Reading a Helical Surface: An Antibody Against Tubulin-Specific Chaperone A

The chemical problem here is a helical surface with a split character. One stretch offers leucine and valine side chains with arginines at the margin; a neighboring helix offers methionines, a histidine and several acids. A binder has to bury the grease without stranding the charges, and a flat helical face gives it few pockets to hold on to. The target is tubulin-specific chaperone A, a helical protein that helps tubulin fold, and the binder is an antibody Fv. Every structure and every outcome I describe was computed by a predictive model; nobody measured binding at the bench.

Target, tubulin-specific chaperone A from Percomorphaceae: MREAVHSGLCLSLPLTTIRLLPVVERRLAKEESTYKTEAKEQEEKIERMKAEAGDEYVIKKQMEVLQESKMMIHDSHRRLVTAHSALVQILETEEDLNESEEYKEAKNILDSLKSVM

Starting antibody, heavy and light variable domains: VH: DVQLQESGPSLVKPSQTLSLTCSVTGDSIALSYWSWIRKFPGNRLEYMGYVLLPGVKNYNPSLKSRISITRDTSKNQYYLDLNSVTTEDTATYYCANYNLQYWGQGTLVTVSA VL: DIVLTQSPATLSVTPGNSVSLSCRASQSIIGFLHWYQQKSHESPRLLIKYASTLLSGIPSRFSGSGSGTDFTLSINSVETEDFGMYFCQQSLGNLLTFGGGTKLEIK

The predicted pose of the binder on its target:
């Protein structure tokens, strides 16, 4: 009720979600990839510090940063899987909208992201 | 900086609908998860649910039949509606972002005859 | 639901002393445990995310540790501004849940 009145757009509520959920999905995929890259760089940095007999306190602090990055990968992946599942479900439920540009674009994005899942 | 602010009535009668607004500044609500949390007398916190997009939301099962979280991206606001309230719904209500890092100031809602 | 049990319920401490607050989860939450401070008439303030990561602007006297089911928030040399409620919160489950809180008060 409020969503239709407060949207400020003429799109139906299903079409709004079909248009925007793929954008959320792409952002989460990029977020996950960024954390994976950061974690890899942090792991390499820690290994160099250990090999050079670096300060144990500094190494411990770097390991805490790495742990956070690993948790962020996990969290981003879960949100990505949830968004992907929601997109699959709405496209199945709203199959009558399959001629809309929003539906076609969402389907293309869904198919393109399947390999990353 | 993201800022959130709750608004709405401070007193609601039993059986009515409690309706609150969260106004968000410093970021767009369009593509992020937005939450409602409440704190009861006695300091118990309860996560109420979130909304991402129309039809993409998740509610605390204990509130599922009574709760609705909606949004208006043109006003950058999102809303809480809690139907059929009782005195047990008396609490301070907070809006917050997806990872509960940014919270509103909270608004006390008393349910009383 | 994942239940978080905080102990003690109340902890009285003289400023300058160190304290530890416990949070135990009913099942493993890996490292998806976060700590909040809430002072009277204020909203909760996130202190630590993912068990041990201190948020920017939070004093270094705060630290977090633990994994799995047992978590600890430590405050080294408590200051008068630290008194208030402390809550843990988990984000592994579908439903986010909070612990019952520990009140940190002046002795």
């Amino acid at each position: 009720m409020r969503e239709a009145v407060h949207s400020g757009l003429c799109l139906s509520l299903p079409l709004t979600t079909i248009r925007l959920l793929p954008v959320v999905e792409r952002r989460l995929a990029k977020e996950e990839s960024t954390y994976k890259t950061e974690a890899k760089e942090q792991e390499e940095k820690i290994e160099r510090m250990k090999a050079e007999a670096g300060d144990e306190y500094v190494i411990k602090k770097q390991m805490e940063v790495l742990q956070e990055s690993k948790m962020m990968i996990h969290d981003s992946h879960r949100r990505l899987v949830t968004a992907h599942s929601a997109l699959v479900q709405i496209l199945e439920t709203e199959e009558d909208l399959n001629e809309s540009e929003e539906y076609k674009e969402a389907k293309n994005i869904l198919d393109s992201l399947k390999s990353v899942m | 900086d993201v800022q959130l602010q709750e608004s709405g009535p401070s007193l609601v009668k039993p059986s009515q609908t409690l309706s609150l607004t969260c106004s968000v500044t410093g970021d767009s609500i369009a593509l992020s998860y937005w939450s409602w949390i409440r704190k009861f007398p006695g300091n118990r916190l309860e996560y109420m649910g979130y909304v991402l997009l129309p039809g993409v939301k998740n509610y605390n099962p204990s509130l599922k039949s009574r709760i609705s979280i909606t949004r208006d991206t043109s006003k950058n606001q999102y809303y809480l509606d809690l139907n059929s309230v009782t005195t047990e719904d008396t609490a301070t209500y907070y809006c917050a972002n997806y990872n509960l890092q940014y919270w509103g100031q909270g608004t006390l809602v008393t349910v009383s005859a | 639901d994942i239940v978080l049990t905080q102990s003690p319920a109340t902890l009285s401490v003289t400023p300058g002393n160190s304290v530890s607050l416990s949070c135990r989860a009913s099942q493993s939450i890996i490292g998806f445990l976060h700590w909040y401070q809430q002072k009277s008439h204020e909203s909760p303030r996130l202190l630590i995310k993912y068990a041990s990561t201190l948020l920017s602007g939070i004093p270094s006297r705060f630290s977090g540790s633990g994994s799995g089911t047992d978590f600890t928030l430590s405050i080294n040399s408590v200051e008068t501004e630290d008194f208030g409620m402390y809550f843990c919160q988990q984000s592994l489950g579908n439903l986010l849940t909070f612990g019952g809180g520990t009140k940190l008060e002046i002795k």

Binder residues carry the prefix H: or L: for their chain, and target residues carry none. Numbering simply runs along each chain. In the starting model, the heavy chain's L31, L52 and L53 lay over the target's L20, L21 and V24, while the light chain's F32 and Y50 covered M71 and its neighbors, and L:K49 paired with E68.

The first design carried one substitution, H:P54I, in the second heavy-chain loop. The proline had packed against the target's E3, L13 and T16, and its backbone had hydrogen-bonded to T17. The binder bearing H:P54I was predicted to underperform the working design by a wide margin, so the proline stayed. The model found no placement it trusted, which leaves no new contacts to read. Isoleucine is greasy enough, so the likelier loss is proline's rigidity in the loop.

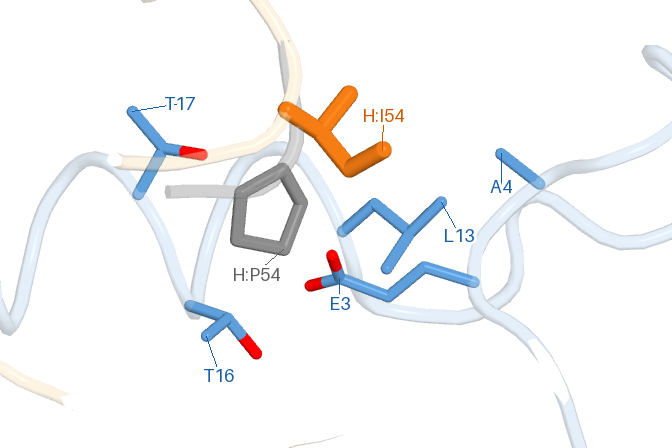
Close-up of H:P54I, with the old side chain gray, the new one orange, and the target's E3, L13, T16 and T17 among the residues in blue. Each close-up shows one of several predicted models, with close polar atoms joined by dashes; the discussion ignores those that don't recur across predictions.

The second design combined H:Y33F, H:P54D, L:G93I and L:L95Y. H:Y33, in the first heavy loop, had made only slight contact with the target's L28 and R79; H:P54 had the contacts just described; the two light-chain residues, in the third loop, had no steady partner. The variant's affinity probably sank far below that of the working design, which was kept. Again no reliable pose emerged. An aspartate placed near the target's acidic E3 may be part of the trouble, but four changes came together and none can be singled out.

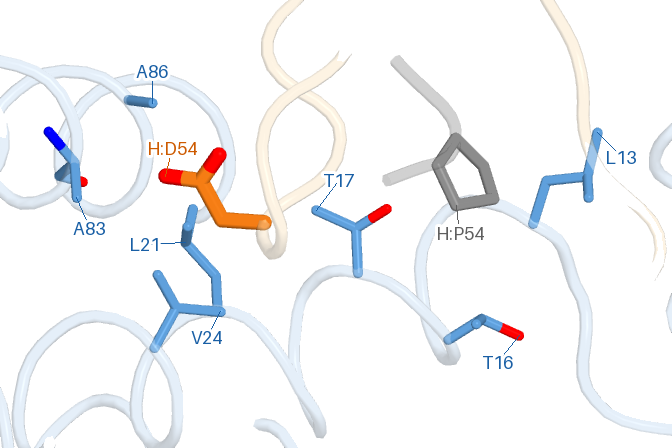
H:P54D laid onto the earlier design's pose, near the target's L13, T16 and T17.

Next came H:L31F, L:T53M, L:S91Y and L:L92E. H:L31 had packed on the target's L20, V24 and R27, and L:T53 on E68, while L:S91 and L:L92 had each given R78 a backbone hydrogen bond. The affinity annotation for this set was a large predicted decline from the working design, and nothing was carried forward. With no confident placement, the contacts can't tell us which change mattered.

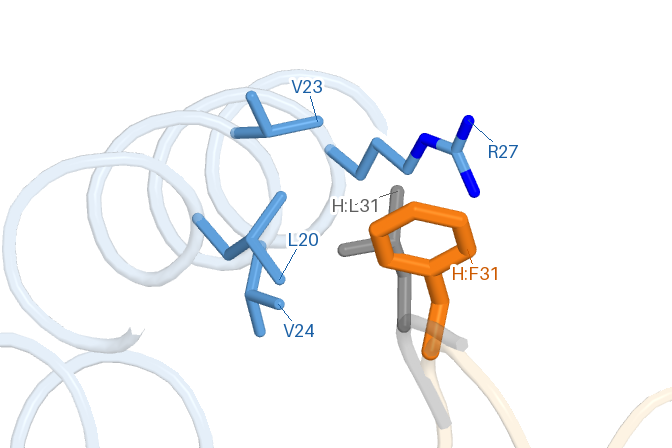
Close-up of H:L31F beside the target's L20, V23, V24 and R27.

The fourth design returned to a single substitution, H:Y33W. The tyrosine there had only grazed L28 and R79 on the target. This variant's engagement with the target likely intensified, and H:W33 entered the working design. The tryptophan packed on V24, L28 and R79, even though H:P54 lost its contact with T16 and H:D72 its contacts with H6. The larger aromatic surface probably covers more of the grease and lies against the arginine.

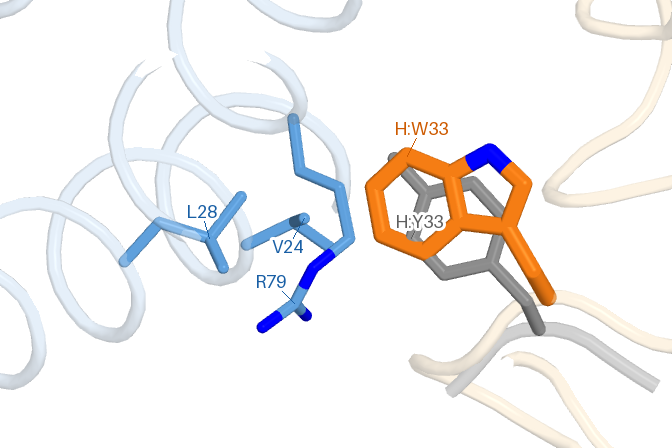
Close-up of H:Y33W with the target's V24, L28 and R79.

Then H:L31Y, L:T53I, L:L92I and L:N94T were tried together. The first three old residues touched the target as before, and L:N94 had brushed R78. The binding outlook for the set was likely negative, strongly so, and the working design stood. Yet H:Y31 still packed on L20, V24 and R27 and added V23, L:I53 stayed on E68, and L:I92 kept its backbone bond to R78. Only the slight touch from position L:94 vanished. These contacts don't explain so large a predicted drop.

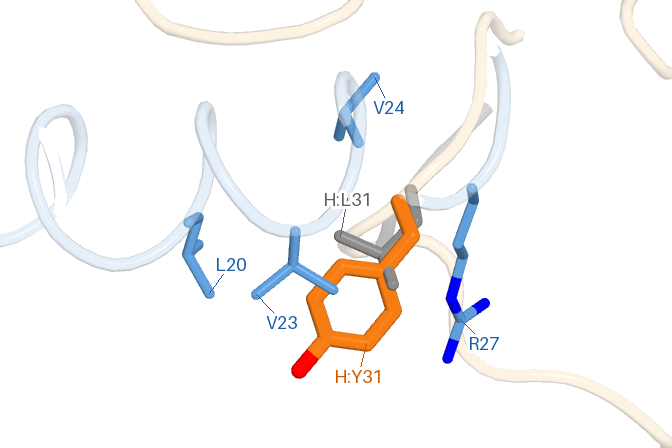
Close-up of H:L31Y with the target's L20, V23, V24 and R27.

The sixth design brought H:A30E, H:G55L, H:Y98Q and L:L92F. H:A30 and H:G55 had no steady target contact, H:Y98 packed on R79, and L:L92 held R78 through its backbone. The binder bearing these four was predicted to outperform the working design, and all four were carried forward. H:L55 now packed on P14 and T17 and made a backbone hydrogen bond to T17, H:E30 packed on L20, and H:Q98 stayed on R79. L:F92 kept the bond to R78. New greasy contact from H:L55 is a plausible contributor, though the set can't be divided.

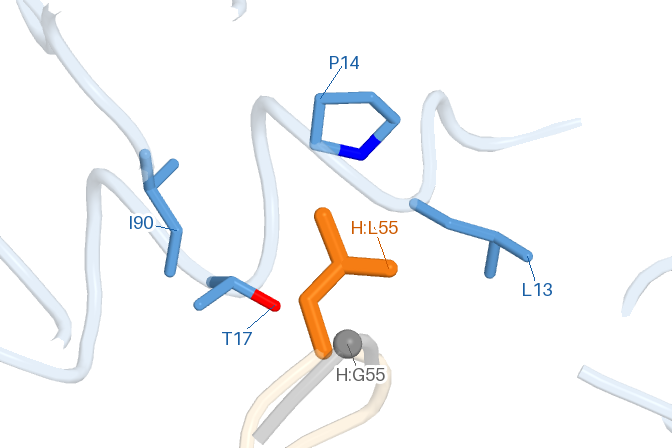
Close-up of H:G55L with the target's L13, P14, T17 and I90.

After that came H:L31I, H:L52I, L:F32R and L:Y50R. The two leucines had packed on V24, with H:L31 also on L20. L:F32 had lain on M71, H74 and D75, and L:Y50 on E68, M71 and M72 with a hydrogen bond to D75. The variant's affinity probably sank far below the working design's, so all four were dropped. The antibody sat differently on the target: both arginines formed salt bridges with E94 and D96, and H:I31 moved to T82. The arginines' positive charge probably favored that acidic patch over the original surface.

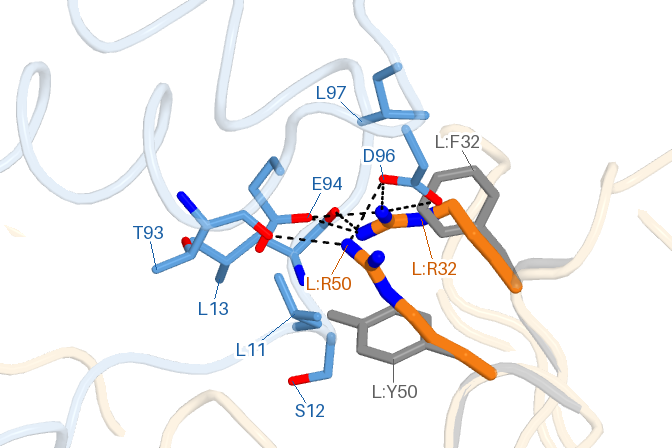
L:Y50R and L:F32R in the new pose, with the old binder laid over it and the target's L13, T93, E94, D96 and L97 shown.

The eighth design was L:N94D alone, at a third-loop residue that then had no steady partner on the target. The affinity annotation for L:N94D was no predicted departure from the working design, which kept its asparagine. The aspartate found no steady contact either, which probably accounts for the flat result.

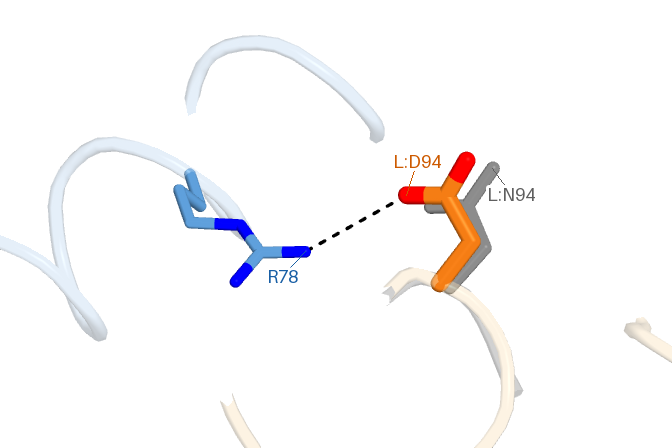
Close-up of L:N94D near the target's R78.

Next were H:Q98Y, L:F32H and L:L96Y. H:Q98 had packed on R79, L:F32 on M71, H74 and D75, and L:L96 on nothing steady. Engagement with the target likely remained steady, and the working design was unchanged. H:Y98 still packed on R79, while L:H32 kept M71 and H74 and gained a hydrogen bond to H74. Histidine is aromatic as well as polar, so it can plausibly stand in for phenylalanine here.

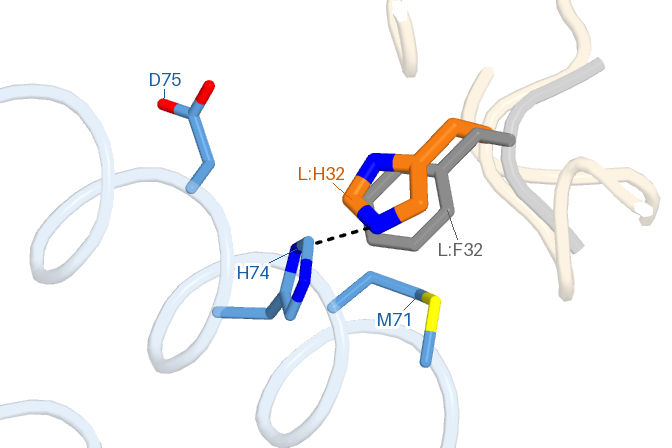
Close-up of L:F32H with the target's M71, H74 and D75.

The tenth design held H:W33D, H:L53N, L:F32R and L:S52W. H:W33 had covered V24, L28 and R79; H:L53 had packed on T17, L20 and L21; L:F32 had its usual three partners; and L:S52 had only skimmed E64. The binding outlook was likely negative, again by a large margin, and the set was discarded. No dependable pose came back. Two polar replacements facing the target's leucines and valine are a reasonable suspicion, but not an isolated cause.

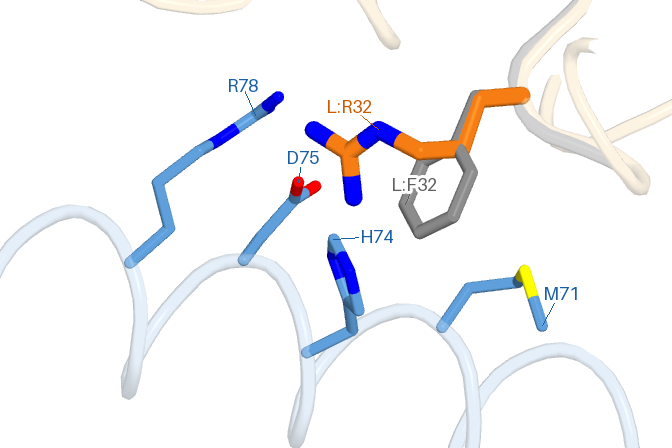
L:F32R laid onto the earlier design's pose, near the target's M71, H74, D75 and R78.

Then came H:Y50F, L:K49M and L:F92Y. H:Y50 had lightly touched T82, L:K49 had made a salt bridge with E68, and L:F92 had bonded to R78 through its backbone. The binder bearing them was predicted to underperform the working design, plainly though not drastically, and was set aside. L:Y92 kept the backbone bond, but L:M49 and H:F50 had no steady contact, and L:Y50 lost E68. Methionine can't replace lysine's charge opposite an acid, which may be the main cost.

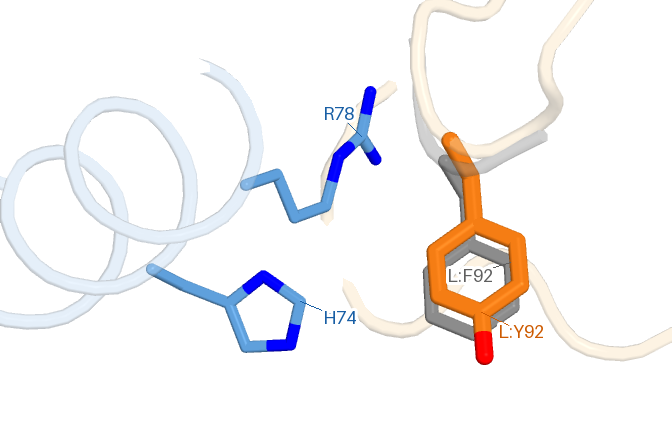
Close-up of L:F92Y with the target's H74 and R78.

The twelfth design combined H:L55I, L:F32L, L:S52I and L:G93L. H:L55 had packed on P14 and T17, L:F32 on M71, H74 and D75, while L:S52 and L:G93 only brushed E64 and R78. The variant's affinity probably stayed level with the working design's, so none was adopted. H:I55 reached L13, T17 and I90; L:L32 held M71 and H74; L:I52 packed on E64 and Q67. The backbone bond from L:F92 disappeared as L:N94 hydrogen-bonded to R78. Gains and losses probably offset one another.

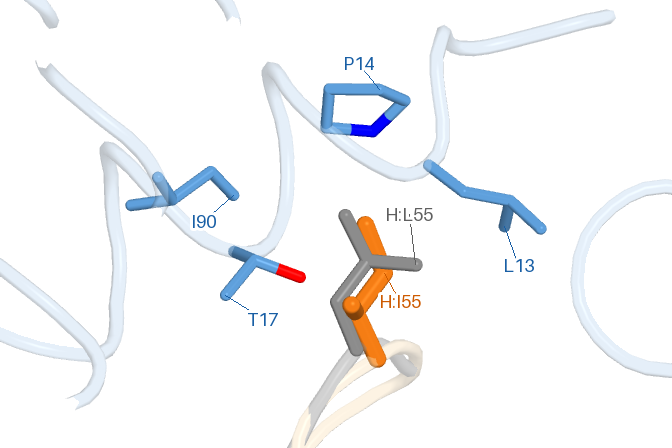
Close-up of H:L55I with the target's L13, P14, T17 and I90.

A single substitution followed, H:L52N, replacing a leucine that packed on the target's V24. The affinity annotation for H:L52N was a large predicted decline from the working design, and the leucine stayed. The asparagine hardly reached V24, the pose shifted, and H:L53 and H:P54 lost T17 and T16. A polar side chain is probably a poor match for valine.

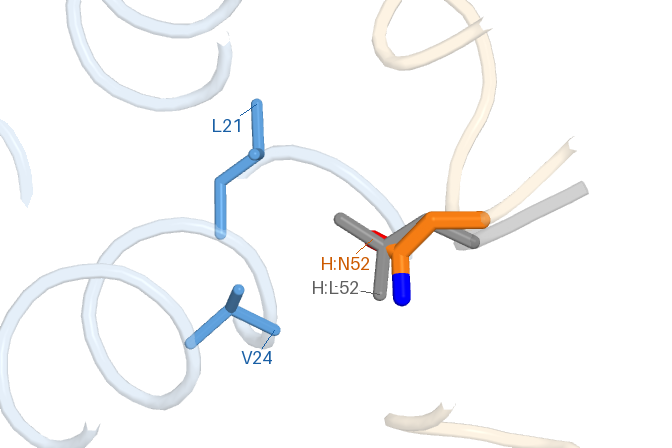
Close-up of H:L52N with the target's L21 and V24.

Next, H:W33F, H:Q98Y, L:F32H and L:G93T. The tryptophan had packed on V24, L28 and R79, H:Q98 on R79, and L:F32 on M71, H74 and D75, with L:G93 just brushing R78. Engagement with the target likely remained steady, and the working design carried on as it was. H:F33 packed on R79 and T82, H:Y98 stayed on R79, and L:H32 kept M71 and H74. H:L31 also gained V23 and R27, perhaps making up for the smaller ring at H:33.

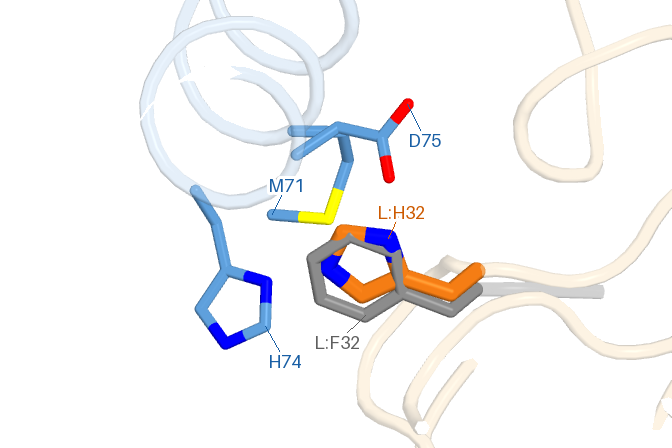
Close-up of L:F32H, in this second combination, with the target's M71, H74 and D75.

The fifteenth design put together H:S32L, H:L53I and H:L55I. H:S32 had no steady contact, H:L53 packed on T17, L20 and L21, and H:L55 on P14 and T17. The binding outlook was likely negative, and heavily so; the working design held. The pose shifted. H:I53 lost L20, H:I55 exchanged P14 for I90, and H:L31 and H:P54 lost L20 and T16. Isoleucine is as greasy as leucine, so a difference in shape is the likelier issue, though the three changes can't be separated.

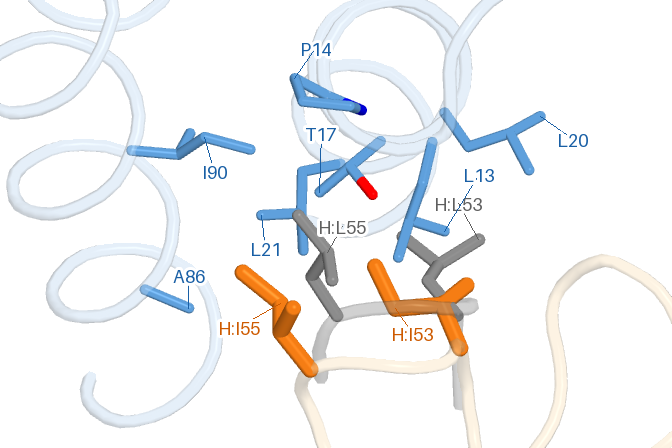
Close-up of H:L55I and H:L53I with the target's T17, L20, L21 and I90.

The next design carried H:Q98Y, L:F32G and L:G93T. H:Q98 had packed on R79, L:F32 on M71, H74 and D75, and L:G93 had brushed R78. The binder bearing all three was predicted to outperform the working design, and they were carried forward together. L:G32 barely met M71, and H:Y98 and L:T93 made only light contact. But L:F92 now packed on M71 and H74, and L:T53 hydrogen-bonded to E68. One aromatic ring probably took over much of what the other had covered.

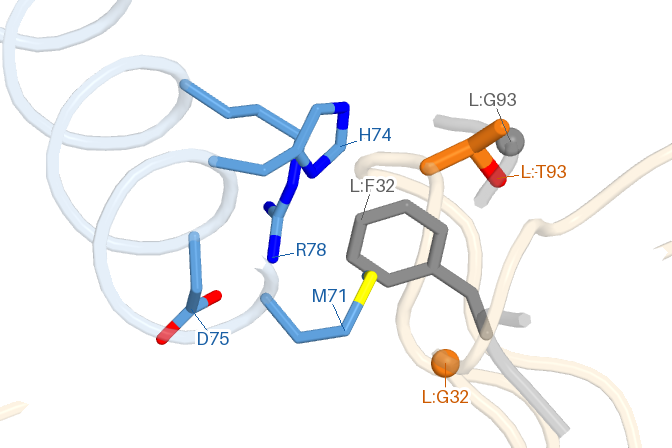
Close-up of L:F32G and L:G93T with the target's M71, H74, D75 and R78.

The last design tested H:Y50F, H:L52F, H:L55R and L:N94E. H:Y50 had touched T82 lightly, H:L52 packed on V24, H:L55 on L13, P14 and T17, and L:N94 hydrogen-bonded to R78 and T82. The variant's affinity probably sank far below the working design's, and the set was rejected. H:F52 packed on L21 and V24, and H:R55 made a salt bridge with E94, but H:W33 lost L28 and H:P54 lost T16. That new charge pair probably didn't repay the greasy contacts given up around H:55.

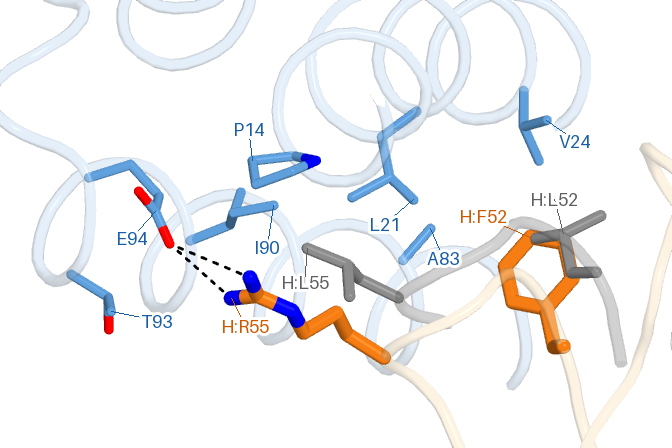
Close-up of H:L55R and H:L52F with the target's P14, L21, V24 and E94.

So the best design overall was the one from the sixteenth round, with a confidently modeled interface and a large predicted gain over the start. It differs from the starting antibody by H:A30E, H:Y33W, H:G55L, L:F32G, L:L92F and L:G93T; H:98 ended as the tyrosine it began with.

Final design: VH: DVQLQESGPSLVKPSQTLSLTCSVTGDSIELSWWSWIRKFPGNRLEYMGYVLLPLVKNYNPSLKSRISITRDTSKNQYYLDLNSVTTEDTATYYCANYNLQYWGQGTLVTVSA VL: DIVLTQSPATLSVTPGNSVSLSCRASQSIIGGLHWYQQKSHESPRLLIKYASTLLSGIPSRFSGSGSGTDFTLSINSVETEDFGMYFCQQSFTNLLTFGGGTKLEIK

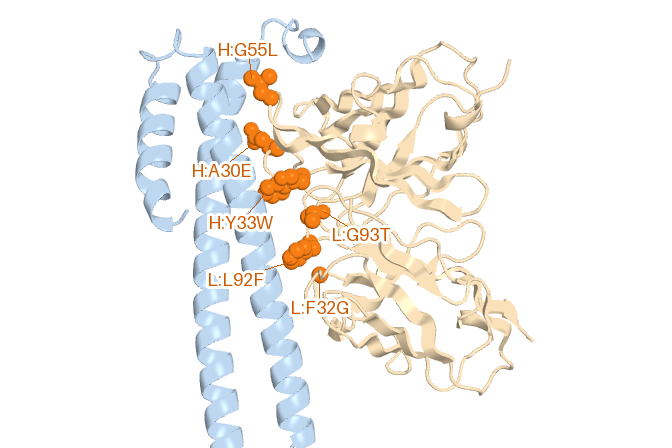
The whole final complex, target pale blue and binder pale orange, with the side chains that differ from the start as orange spheres.

What does this target want from a binder? The predictions favor a greasy heavy-chain surface over L20, L21 and V24. Leucine at H:52 has the clearest support, since asparagine alone was costly there. Leucines at H:31 and H:53 also look worth keeping, although their replacements were only tried in company. At H:33 they favor a large aromatic, tryptophan over tyrosine; phenylalanine held level in a mixed set. Proline belongs at H:54. Leucine at H:55 is favored over arginine, with isoleucine uncertain.

On the light chain, the predictions favor lysine at L:49 opposite E68, tyrosine at L:50 over M71 and M72, and phenylalanine at L:92, where it can reach M71 and H74 while its backbone holds R78. Support for these three comes only from grouped changes. L:32 is more forgiving: histidine and leucine held level, and glycine sat in the best design, but arginine appeared in two poor sets. The things to avoid are polar or charged side chains facing the leucine and valine strip, and new arginines that could draw the antibody toward the acids at E94 and D96.